Target, a bacterial GTP pyrophosphokinase: MATREKAVEIAATAHAGVKDKQGQPYLLHPLRVMQGVEGETAQIVAALHDVVEDTPITFEDLALEGFSEEVLAALRLVTHDDGQSYADYVIACKANPIARQVKHSDLRDNANLSRLLLRPEKFATDAQRMQRYVLSYRFLEEEMTDVDYKKLMAAL

Starting minibinder, 90 residues: MSEIEKIDRRDFFGFLENAVEIFEFVMDLGIRISSKTLKQLEKAFLEVYDEMFPGSPYAEEDKERIRGTFKGVRKAAKENTERLEREERQ

The site combines target helices, which present hydrophobic L27, L28, L31 and M34 along with R4, E5 and V8, and target loops around G17–P25 and L117–R119. The binder meets it with two helices and their connecting loop. All structures and binding outcomes here are computed predictions, not measurements. Substitutions are always in the binder, and each trial is made on, and compared with, the best design so far.

## Trial 1

Binder F15 in helix 1 touches target Q24. In the binder's loop, I31 contacts target R4, E5 and V8, while R32 forms a salt bridge and backbone hydrogen bond with E5. What do F15Y, I31N and R32K do?

Prediction: The variant ranks far worse and cannot be placed reliably on the target. Making position 31 polar may cost hydrophobic contact, though no substitution is isolated.

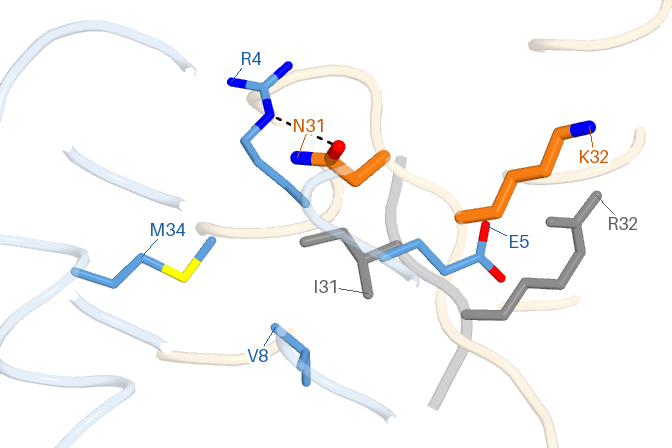
I31N and R32K, with old side chains gray, new ones orange, and target R4, E5, V8 and M34 blue. Throughout, dashed lines are the polar contacts of just the one model drawn; the text counts only contacts that most of the models share.

## Trial 2

Along binder helix 1, F15 meets target Q24, I22 rests against target L31 and R32, and L29 grazes target R4, M34 and Q43. How do F15R, I22T and L29F fare?

Prediction: Predicted binding is greatly reduced. R15 keeps Q24 and F29 stays peripheral. T22 keeps L31 and hydrogen-bonds to target Q35 but loses target R32, possibly a poor exchange for isoleucine's packing.

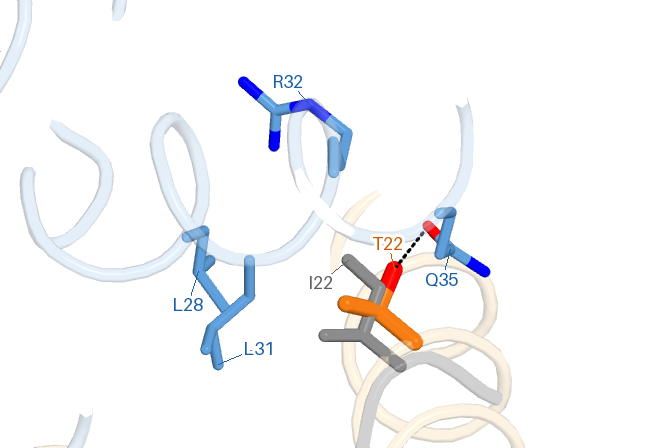
I22T with target L28, L31, R32 and Q35.

## Trial 3

In binder helix 1, V26 contacts target L31 and L29 skims the site; in helix 2, E51 forms a salt bridge with target K19. What follows from V26E, L29Y and E51D?

Prediction: The design ranks far lower, with no dependable binding arrangement. A charge against hydrophobic L31 is one plausible cause.

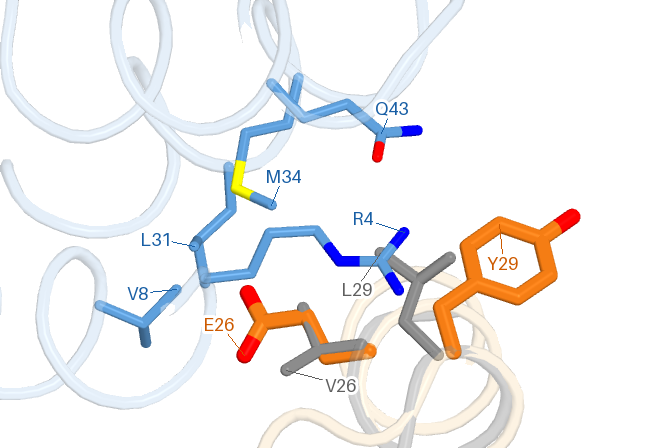
L29Y and V26E, overlaid on the earlier design's pose, with target R4, V8, L31, M34 and Q43.

## Trial 4

Binder loop residue I31 lies against target R4, E5 and V8. What does I31L do alone?

Prediction: It is predicted to be very harmful, leaving the binder's placement uncertain. Leucine matches isoleucine in size but branches differently, which suggests that shape matters here.

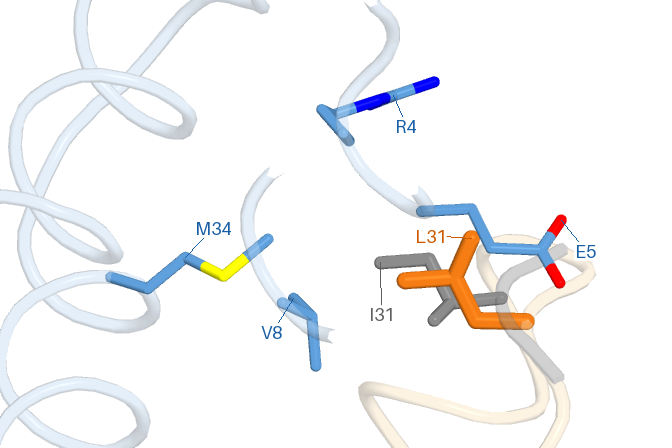
I31L with target R4, E5, V8 and M34.

## Trial 5

Binder F25 in helix 1 covers target M34 and Q35, while binder R32 and E51 pair with target E5 and K19. How do F25I, R32W and E51M rank?

Prediction: They rank far worse, and no trustworthy complex emerges. Removing an aromatic ring and both salt bridges could each contribute.

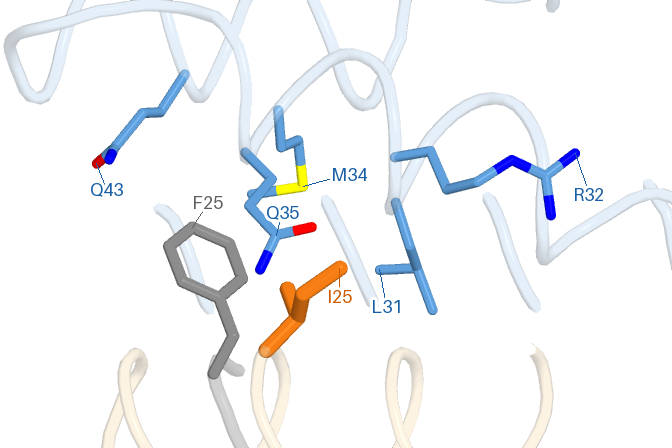
F25I with target L31, R32, M34, Q35 and Q43.

## Trial 6

I22 in binder helix 1 sits against target L31 and R32. What is the effect of I22M?

Prediction: Predicted binding is sharply reduced, and the new contacts are uncertain. Methionine is also hydrophobic, so isoleucine's compact, branched shape probably matters.

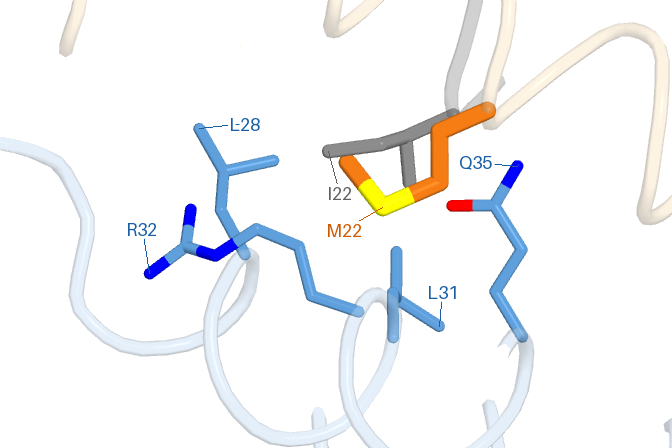
I22M with target L28, L31, R32 and Q35.

## Trial 7

L29, late in binder helix 1, only brushes target R4, M34 and Q43. What happens with L29K?

Prediction: The variant ranks far lower. K29 makes a backbone hydrogen bond to R4 and binder F15 reaches target P25, but binder V26 loses target L31 and binder R32 loses its backbone bond to E5. Lysine may unsettle the neighboring interface.

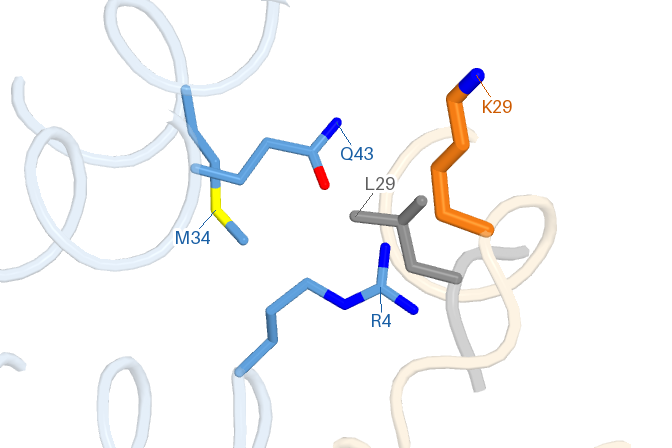
L29K with target R4, M34 and Q43.

## Trial 8

F15 in binder helix 1 leans on target Q24. How does F15N compare?

Prediction: It ranks higher and is carried forward. N15 still contacts Q24, so the contacts alone do not explain the gain. A small amide may suit this polar neighbor better than an aromatic ring.

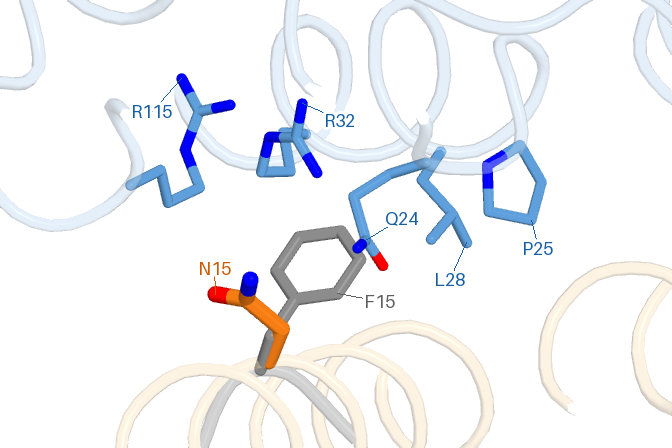
F15N with target Q24, P25, L28, R32 and R115.

## Trial 9

E51 in binder helix 2 pairs with target K19. What does E51I do?

Prediction: It is predicted to be harmful. I51 makes no lasting target contact, and the lost salt bridge is the likely cost.

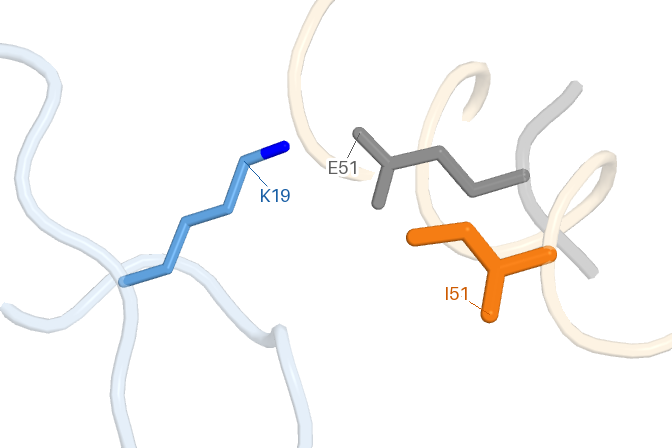
E51I with target K19.

## Trial 10

Binder A19 in helix 1 touches target L28, binder R32 pairs with target E5, and binder L41 in helix 2 meets target P25 and L27. How do A19L, R32P and L41S fare?

Prediction: They rank far worse, without a reliable placement. Leucine may crowd L28, proline lacks both the charge and a backbone NH, and serine offers little hydrophobic surface. Any could be responsible.

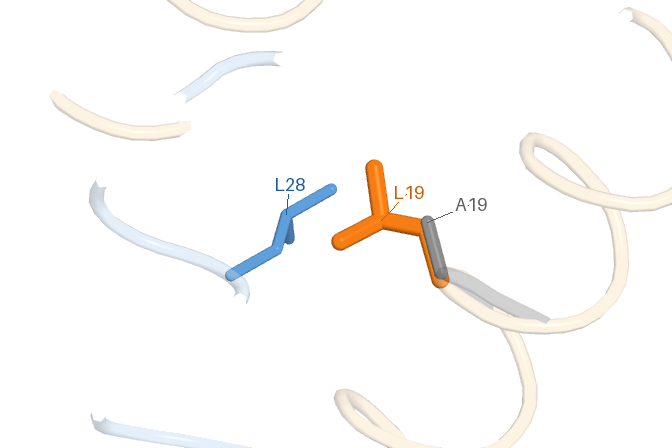
A19L, overlaid on the earlier design's pose, with target L28.

## Trial 11

D8 in binder helix 1 has no consistent target partner. In helix 2, A44 touches target P25 and V48 just reaches target G23 and Q24. What do D8N, A44Q and V48L do?

Prediction: Predicted binding is greatly improved, and all three join F15N in the best design so far. N8 contacts target L118 and hydrogen-bonds to its backbone. Q44 keeps P25 and bonds to the backbone of target G17 and V18, while L48 settles against G23 and Q24.

Binder I7, N15 and Q40 gain target L118, R115 and G17, respectively, although the E51 salt bridge disappears. The amides probably satisfy exposed loop backbone while leucine extends the packing, but their shares cannot be separated.

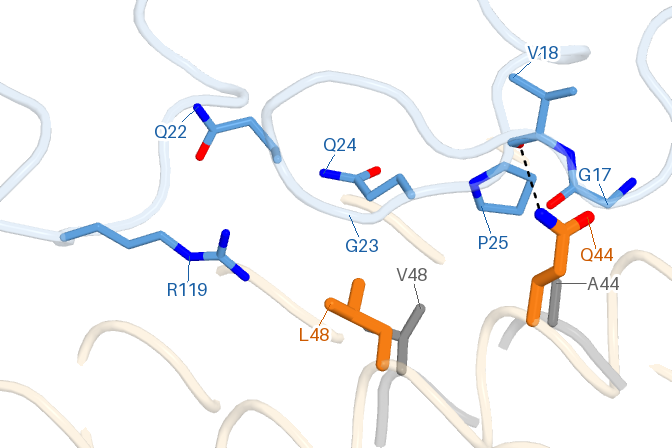
V48L and A44Q with target G17, V18, Q22, G23, Q24, P25 and R119.

## Trial 12

Binder N15 now touches target Q24 and R115, I22 meets target L31 and R32, and I31 meets target R4, E5 and V8. How do N15F, I22A and I31L rank?

Prediction: They rank far lower. F15 adds target L117, but A22 loses target R32 and binder L31 loses V8. Poorer packing is a likely cause, and the result agrees with the single substitutions at 15 and 31.

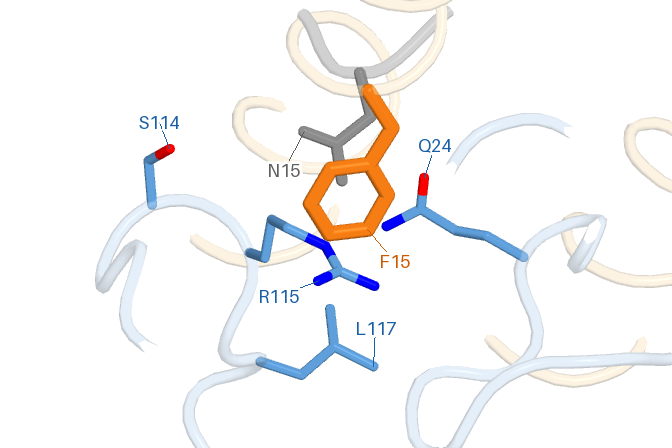
N15F with target Q24, S114, R115 and L117.

## Trial 13

D11 in binder helix 1 grazes target L117, I31 contacts target R4, E5 and V8, and L48 covers target G23 and Q24. What follows from D11S, I31Q and L48S?

Prediction: Predicted binding is reduced. S11 remains marginal, Q31 hydrogen-bonds to R4 but loses V8, and S48 trades its packing for a bond to the G23 backbone. Binder R32 also loses its backbone bond to E5. The new polar contacts apparently fail to compensate.

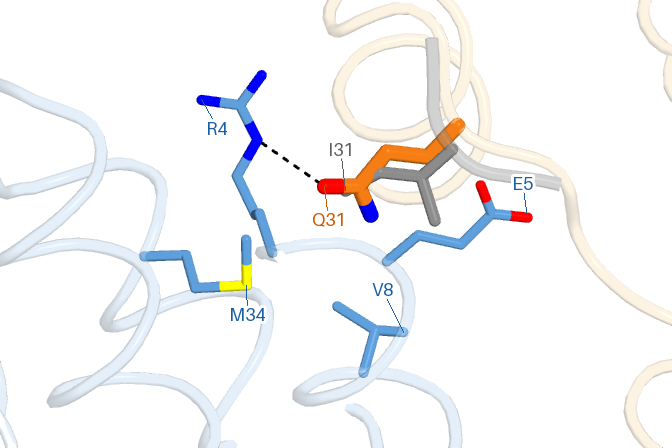
I31Q with target R4, E5, V8 and M34.

## Trial 14

Binder I7 and N8 touch target L118, with N8 bonding to its backbone, and Q44 bonds to target G17 and V18. What happens with I7Y, N8I and Q44V?

Prediction: The variant ranks worse. Y7 keeps L118, I8 hardly reaches it, and V44 contacts target K19, Q24 and P25. Both amides' bonds to the target backbone vanish, which plausibly explains the drop.

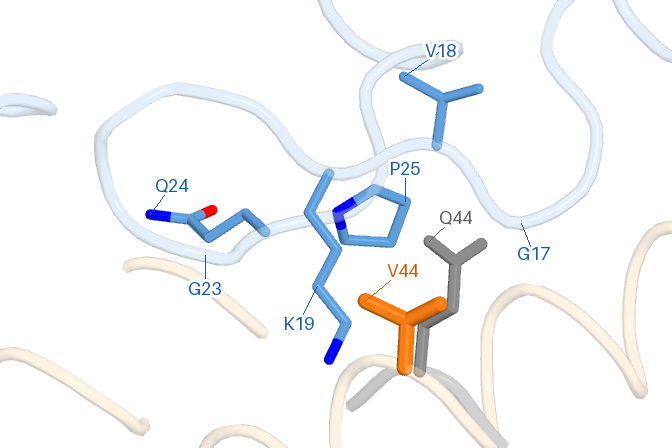
Q44V with target G17, V18, K19, G23, Q24 and P25.

## Trial 15

Binder F25 covers target M34 and Q35. In helix 2, Q40 touches target G17, and M52 meets target L117 and R119. How do F25I, Q40Y and M52Y fare?

Prediction: Together they are predicted to be very harmful. I25 loses M34, Y40 shifts to target A16, and Y52 has no stable partner; binder L41 also loses target L27. Diminished hydrophobic packing may be the reason.

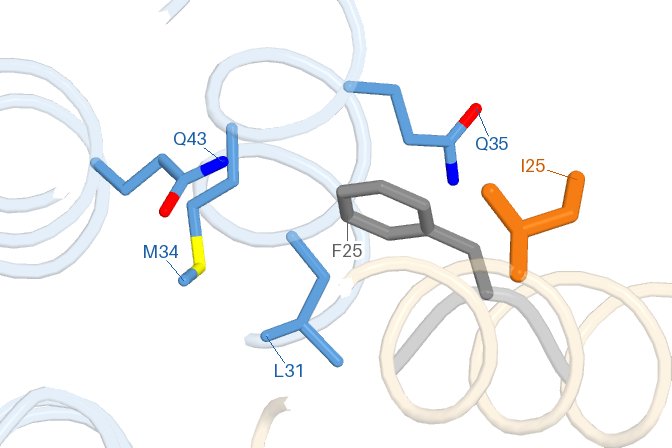
F25I with target L31, M34, Q35 and Q43.

## The best design

The trial 11 design, carrying D8N, F15N, A44Q and V48L, is the best overall and ranks far higher than the start.

Its sequence: MSEIEKINRRDFFGNLENAVEIFEFVMDLGIRISSKTLKQLEKQFLELYDEMFPGSPYAEEDKERIRGTFKGVRKAAKENTERLEREERQ

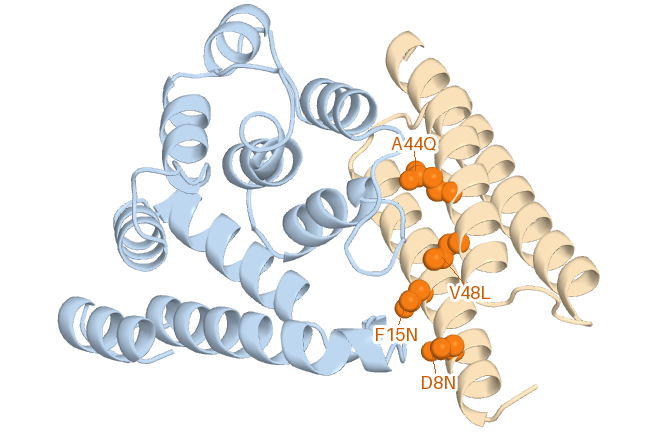
The final complex, with the target pale blue, the binder pale orange, and side chains that differ from the start as orange spheres.

## What this target wants

Against the target's helices, the predictions favor closely fitted hydrophobic side chains. The clearest cases are isoleucine at binder position 22, facing target L31, and at 31, facing target V8. Binder A19, F23, F25, V26, L41 and F45 complete this modeled core, though none is tested alone, and binder R32 supplies a positive charge for target E5.

Toward the target's loops, the predictions favor asparagine over phenylalanine at binder position 15 and, as a group, backbone-bonding amides at 8 and 44 with leucine at 48. Binder I4, I7 and M52 add hydrophobic contact along target L117–R119. Glutamate is preferred to isoleucine at 51, although the best design lacks its salt bridge.

The predictions argue against reshaping binder positions 22 and 31 even conservatively, and against lysine at 29. Less directly, they discourage putting a charge at 26 or trading hydrophobic packing for a hydrogen bond.